# Shaping a minibinder against ribosomal protein eL30

The target is large ribosomal subunit protein eL30 from a Candidatus Helarchaeota archaeon: MIDVDNAIKIALKTGTVQIGSKKSINLVKNDQGKLVIVANNCPKDILEELRANSKFSDIKIYQYKGSNWDLGFLCGKPFMISTLVVLDPGDSDILKLQEESSN

The starting design is an 87-residue minibinder: MNIAKLYEALKNSSDDEEIGERRGVQYALLYIAVKLREGEINEEEAEKLAEELSKASGYSRDELAEAILEMKDIDEVYEFGKAVVAQ

Structure prediction before any mutation:
Amino acid sequence: MIDVDNAIKIALKTGTVQIGSKKSINLVKNDQGKLVIVANNCPKDILEELRANSKFSDIKIYQYKGSNWDLGFLCGKPFMISTLVVLDPGDSDILKLQEESSN
Amino acid sequence: MNIAKLYEALKNSSDDEEIGERRGVQYALLYIAVKLREGEINEEEAEKLAEELSKASGYSRDELAEAILEMKDIDEVYEFGKAVVAQ
Repeated sequence: MIDVDNAIKIALKTGTVQIGSKKSINLVKNDQGKLVIVANNCPKDILEELRANSKFSDIKIYQYKGSNWDLGFLCGKPFMISTLVVLDPGDSDILKLQEESSN
Repeated sequence: MNIAKLYEALKNSSDDEEIGERRGVQYALLYIAVKLREGEINEEEAEKLAEELSKASGYSRDELAEAILEMKDIDEVYEFGKAVVAQ
């Protein structure tokens, strides 16, 4: 089992992660990215749009256990983050979450 | 309202620099989101306030603006923000 919080931190430091729901939806629409992470309280309309677009791509969606405030804090931001996309995992084990993810 | 002054006042209300920084940004965002949802400002005005907050706090304008737009549509955040702004 991987430490999800630590994996996200390492991906942020050593890889490429795009935060933000609007940008995440656009990336998924264009089949760009390797994994989407959503907060447990990600707004329904955002999650539905991600799911609709991910069914036509290989990009899976992992639901983070914490709120968008918790995910924002984890990313070092003083604001909430509902959605992020891992483009490059860097040194992290983050892509192991694909085995626990759905689309 | 001068959003930079609000941010600074709340940031400086705490002895802990990290807590003050987070509090200042969070409350400034709540203020903007409430005003936007209630129609007291429009999206262009909210973007301008996000830019002012970005310059004061150092955080990305685009990230702050997106947070505002999501915050205004989340009922629990809006209700909390109304209570904060009413002070």

The site centres on the target loop K77, P78, F79 and M80, with I19 and W69 nearby. Alongside lie the target's G20 and a helix carrying S21, K22 and K23, while P43, D45, I46 and S82 extend the surface. The binder approaches with helices 2, 4 and 5 and adjoining loops.

Every structure and binding verdict here comes from computation, with no experimental measurement behind it. Each step mutates the parent sequence, meaning the best design up to that point.

## The loop before helix 4 and the face of helix 2

What does S60->D do in the loop leading into binder helix 4? Predicted binding is greatly improved. Serine has no lasting contact with the target, whereas aspartate grazes target K23. Binder D62 also gains packing and a salt bridge with K23, and binder Y59 settles against target K77. Extra negative charge plausibly suits this lysine-rich edge. The mutation joins the parent sequence.

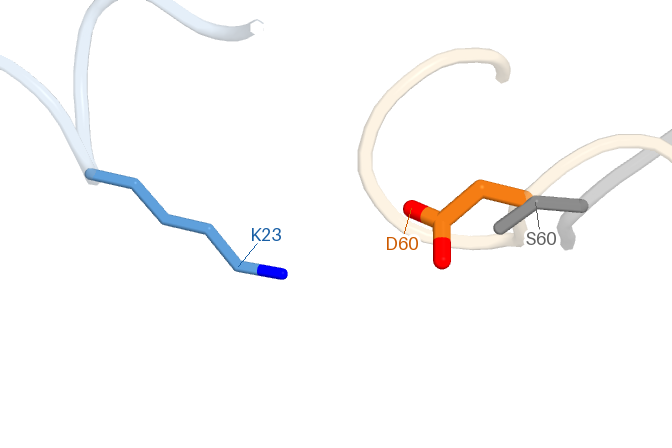
S60->D is shown with the old side chain in gray, the new one in orange and target K23 in blue. Each close-up shows one of several predicted models, with close polar atoms joined by dashes; the text follows the consensus of the predictions, so the two can differ.

How does L29->A/D60->E fare? It comes out far behind in the prediction. In helix 2, alanine gives up leucine's packing on target F79, and in the loop, glutamate loses the light touch on target K23. The binder shifts, and its Q26 loses a hydrogen bond to the backbone of target P78. Lost hydrophobic cover is a plausible cause, but the two mutations cannot be separated.

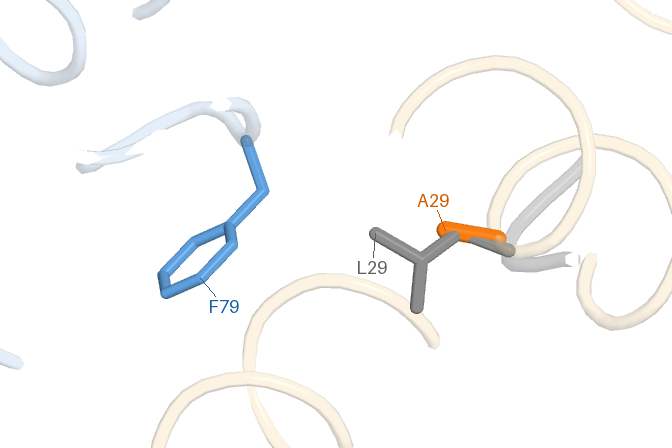
L29->A is shown beside target F79.

What follows from Q26->K in helix 2? Predicted binding is reduced. Glutamine rests on target P78 and hydrogen-bonds to its backbone. Lysine instead lies against target W69, as does binder M71. That packing apparently fails to replace the hold on P78, and a positive charge may be unwelcome near the target's lysines.

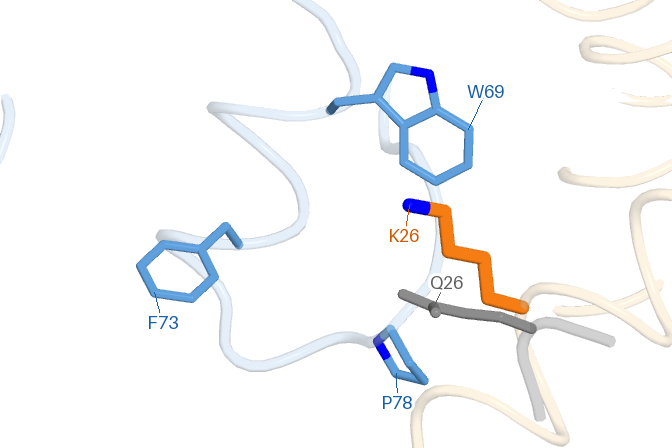
Q26->K appears with target W69, F73 and P78.

## Around the target's K77, P78 and F79

How does the design respond to E63->A in helix 4? It underperforms the parent sequence in silico. Glutamate packs against target I19 and F79 while forming a salt bridge with target K77; alanine keeps only the F79 contact. The position seems to benefit from both parts of glutamate, its nonpolar stem and its charged tip.

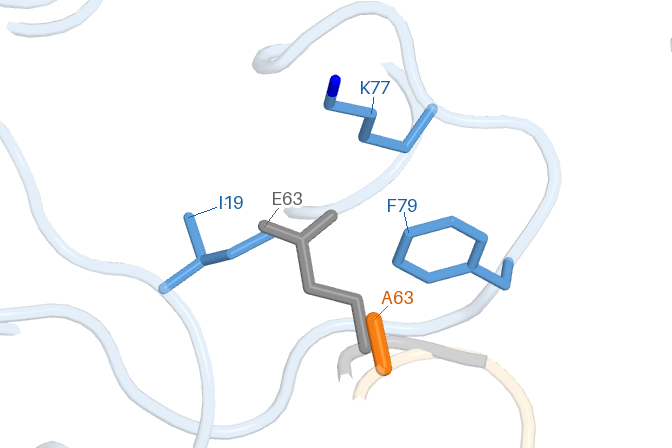
E63->A is drawn with target I19, K77 and F79.

What is the effect of V25->I in helix 2? The variant comes out behind in the prediction. Both side chains touch target P78, but with isoleucine present, neighbouring binder Q26 stops packing on that proline. Even one extra carbon may crowd the fit.

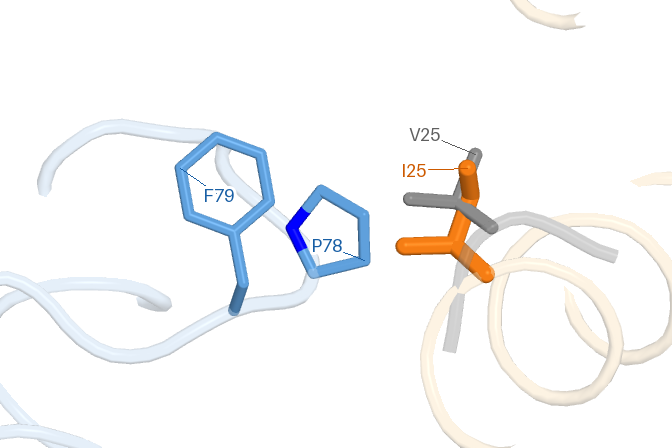
V25->I is shown next to target P78 and F79.

Where does R22->L, a turn earlier in the same helix, leave the design? Predicted binding is sharply reduced. Leucine lies against target P78 just as arginine does, and binder E70 gains a hydrogen bond to target S21. These contacts do not explain the loss.

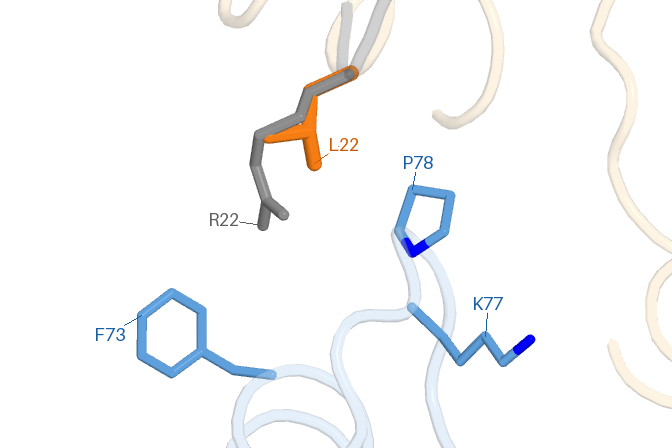
R22->L appears with target F73, K77 and P78.

What happens with L64->Q/E66->D, both in helix 4? The pair underperforms by a wide margin in silico. In the parent sequence, L64 packs against target F79, while E66 lies over target G20 and S21 and hydrogen-bonds to the backbone of S21 and K22. The variant cannot be placed reliably on the target, so its contacts are unknown. A polar amide may suit F79 poorly, but this step alone cannot assign the blame.

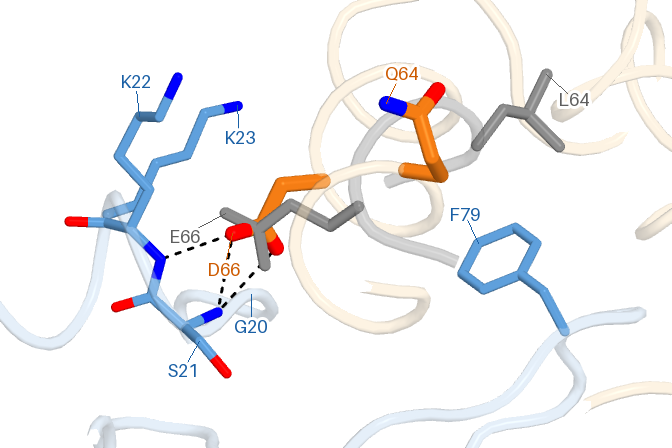
L64->Q/E66->D is drawn with target G20, S21, K22, K23 and F79.

How does L64->Y compare with the parent sequence? It falls far behind in the prediction. Tyrosine still meets target F79, but binder Q26 trades its hold on target P78 for target W69, and binder Y59 leaves target K77. The larger, hydroxyl-bearing ring probably disturbs a fit that accommodates leucine.

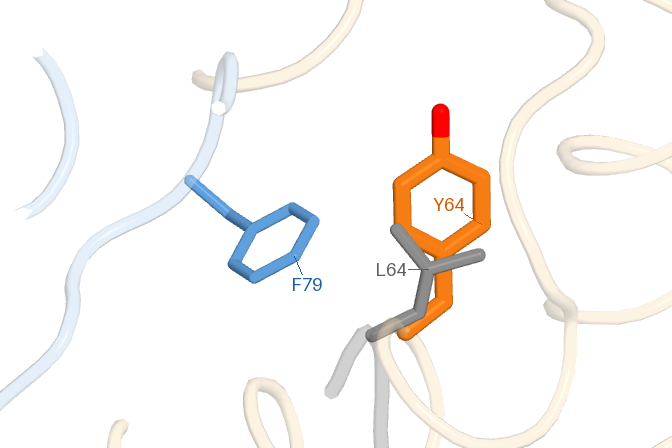
L64->Y is shown beside target F79.

What does V25->F do? Predicted binding is greatly reduced. Phenylalanine keeps valine's contact with target P78, but binder R22 and Q26 both lose theirs. Gains elsewhere, including binder I74 against target P43, do not compensate. Together with the isoleucine result, this suggests that added bulk at position 25 displaces its neighbours from the proline.

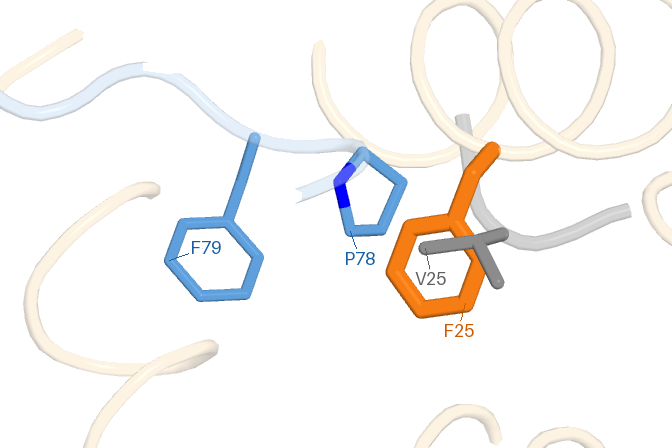
V25->F appears with target P78 and F79.

What comes of Y59->Q in the loop before helix 4? It underperforms in silico. Tyrosine spans target K77, P78 and F79, whereas glutamine reaches only P78. Binder D62 also loses its packing and salt bridge with target K23. A broad ring seems to cover this stretch better than a flexible amide, and may help position nearby binder residues.

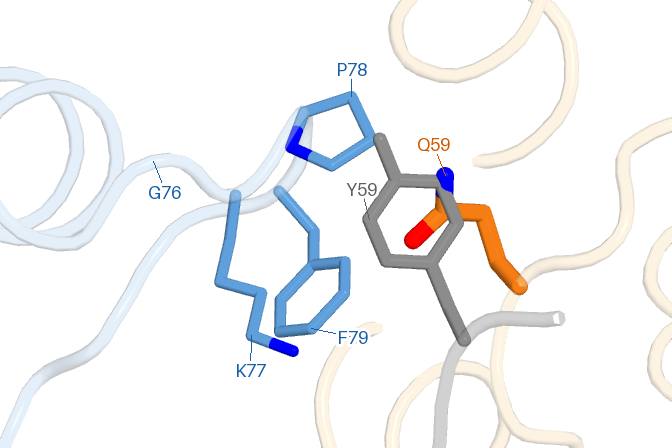
Y59->Q is drawn with target G76, K77, P78 and F79.

How does Y59->L/L64->F turn out? It comes out far behind in the prediction. The original tyrosine and leucine both touch target F79, with the tyrosine also covering K77 and P78. No trustworthy bound arrangement emerges for the variant. Neither mutation is isolated, but retaining an aromatic and an aliphatic side chain appears insufficient when their places are exchanged.

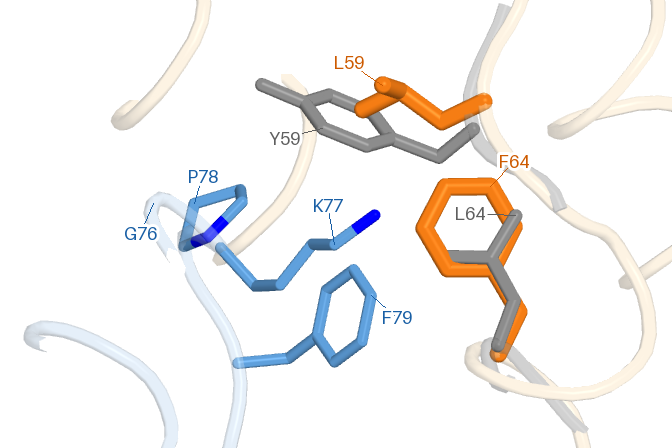
Y59->L/L64->F is laid onto the pose of the parent sequence, beside target G76, K77, P78 and F79.

## The flanks at the target's M80 and K23

What results from L64->F/I74->Q, in helices 4 and 5? Predicted binding is strongly reduced. Phenylalanine stays against target F79, while residue 74 moves from target M80 to P43. Binder Q26 loses target P78 and binder Y59 loses target K77, just as with L64->Y. The repeated pattern hints at crowding by a ring at position 64, although the glutamine may contribute too.

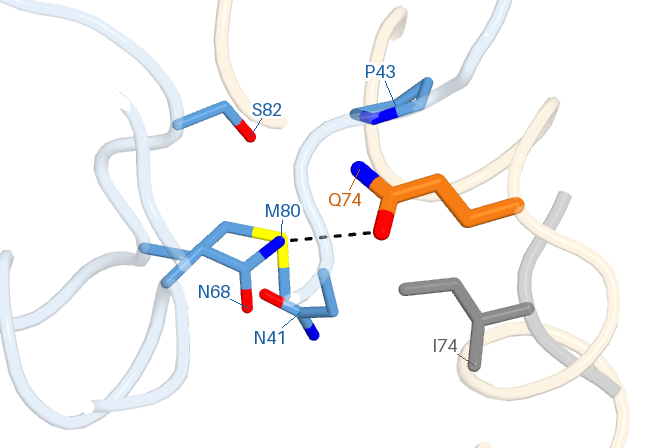
I74->Q is shown with target N41, P43, N68, M80 and S82.

What does the loop mutation D60->N do? It underperforms the parent sequence in silico. Asparagine is about the size of aspartate but neutral, and the glancing contact with target K23 disappears. So do binder D62's salt bridge to K23 and binder Y59's packing on target K77, both gained with S60->D. This points to charge as part of aspartate's value, though the earlier pair containing glutamate leaves open whether length also matters.

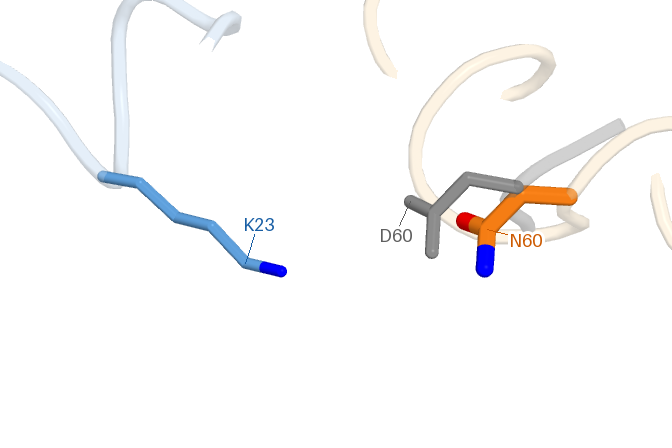
D60->N appears beside target K23.

How does I74->V fare in helix 5? Predicted binding is reduced. Isoleucine reaches target M80, but the shorter valine makes no persistent target contact. With no other contact changing, lost hydrophobic packing is the simplest reading.

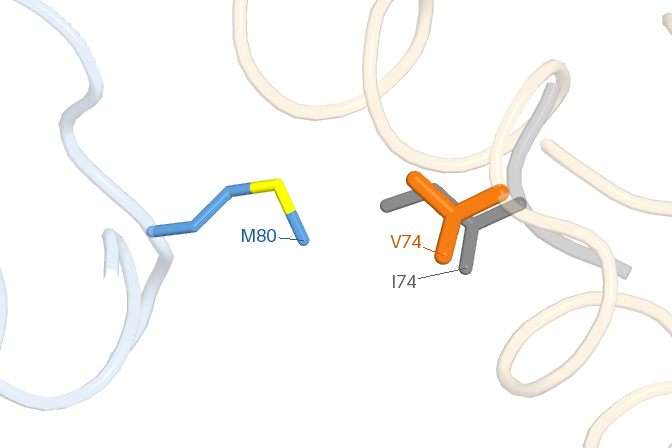
I74->V is drawn beside target M80.

## The target's S21–K23 stretch and P78

What happens with E17->P/E66->D, in helices 2 and 4? The pair comes out far ahead in the prediction, and both mutations enter the parent sequence. Residue 17 has no settled target contact before or after. D66 keeps glutamate's packing on target G20 and S21 and its hydrogen bonds to the backbone of S21 and K22. Binder E70 gains a hydrogen bond to target S21 and packing on target I46, although binder I74 leaves target M80 and binder R61 approaches the like-charged target K22.

Backbone NH groups at the start of a helix are natural partners for a carboxylate, and a shorter side chain may draw the binder closer. Proline might also stiffen the binder locally, so neither mutation can take sole credit. The result does make L64->Q the likelier source of trouble in L64->Q/E66->D.

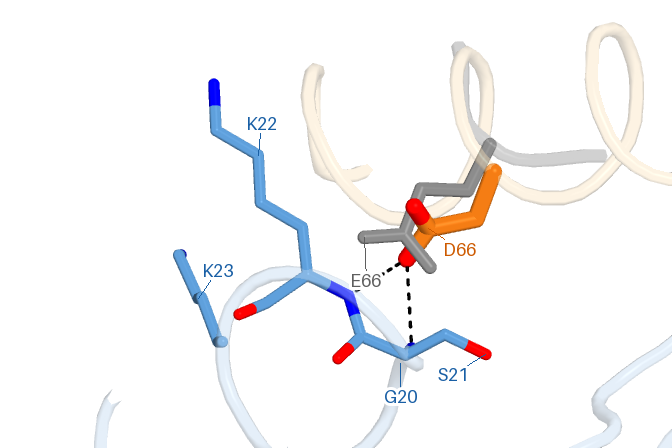
E66->D is shown with target G20, S21, K22 and K23.

Where does D62->Y in helix 4 leave the design? It underperforms heavily in silico. Tyrosine still lies against target K23 but cannot form aspartate's salt bridge, and binder D66 stops packing on target S21. A new salt bridge from binder E47 to target K22 and the return of binder I74 to target M80 do not make up the difference. K23 appears to favor a charged partner over packing alone.

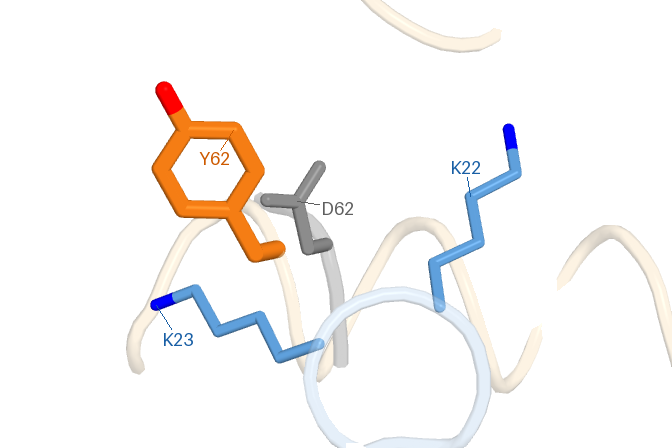
D62->Y appears with target K22 and K23.

What is the effect of Q26->S/D60->I? Predicted binding is greatly reduced. In helix 2, serine touches target W69 in place of glutamine's packing and backbone hydrogen bond at target P78. In the loop, D60 by now forms a salt bridge with target K23, whereas isoleucine finds no stable partner. Each mutation removes a polar interaction, and either or both could account for the drop.

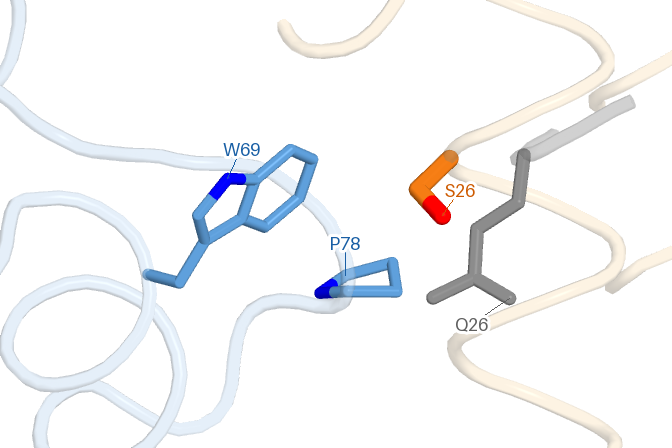
Q26->S is drawn with target W69 and P78.

## The whole interface

The best design overall carries E17->P/S60->D/E66->D. It far outperforms the starting design in silico, and its interface is predicted with confidence.

Its sequence is: MNIAKLYEALKNSSDDPEIGERRGVQYALLYIAVKLREGEINEEEAEKLAEELSKASGYDRDELADAILEMKDIDEVYEFGKAVVAQ

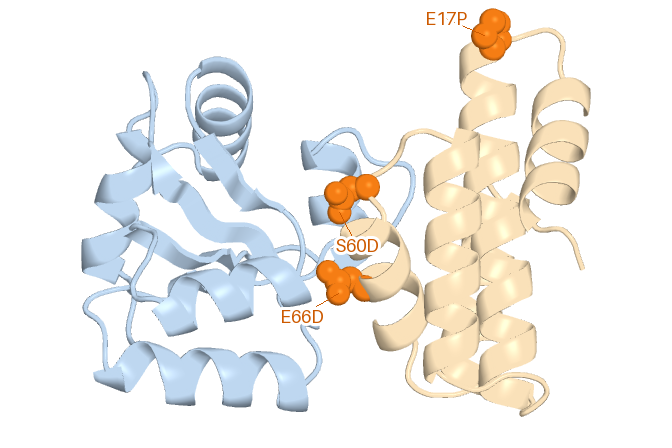
The final complex is shown with the target in pale blue, the binder in pale orange and the side chains that differ from the start as orange spheres.

The predictions favor a closely fitted cover over the target's P78 and F79. Binder R22, V25 and Q26 surround the proline, with Q26 bonding to its backbone, while binder L29, L64 and A67 meet the phenylalanine and the Y59 ring spans both. The preferred side chains are arginine at 22, a compact valine at 25, glutamine at 26, tyrosine at 59 and leucine at 64. Support for leucine at 29 comes only from a paired mutation.

Beside that patch, the predictions favor acidic binder residues: D60 and D62 for target K23, E63 for target K77, and D66, carried together with P17, for the backbone of target S21 and K22. Binder E70 adds hydrogen bonds to target S21 and S82. At the rim, binder K72 pairs with target D45, and binder M71, F80 and A83 cover the target's M80 and W69, though none of these binder positions, nor E70, is tested by mutation.

Designs fare worse in the prediction when they enlarge binder positions 25 or 64, shorten I74, replace R22, Q26 or the Y59 ring, or remove the negative charge at 60, 62 or 63. In these models, eL30 favors snug, modestly sized packing on its exposed loop, bordered by carboxylates that meet its lysines and backbone NH groups.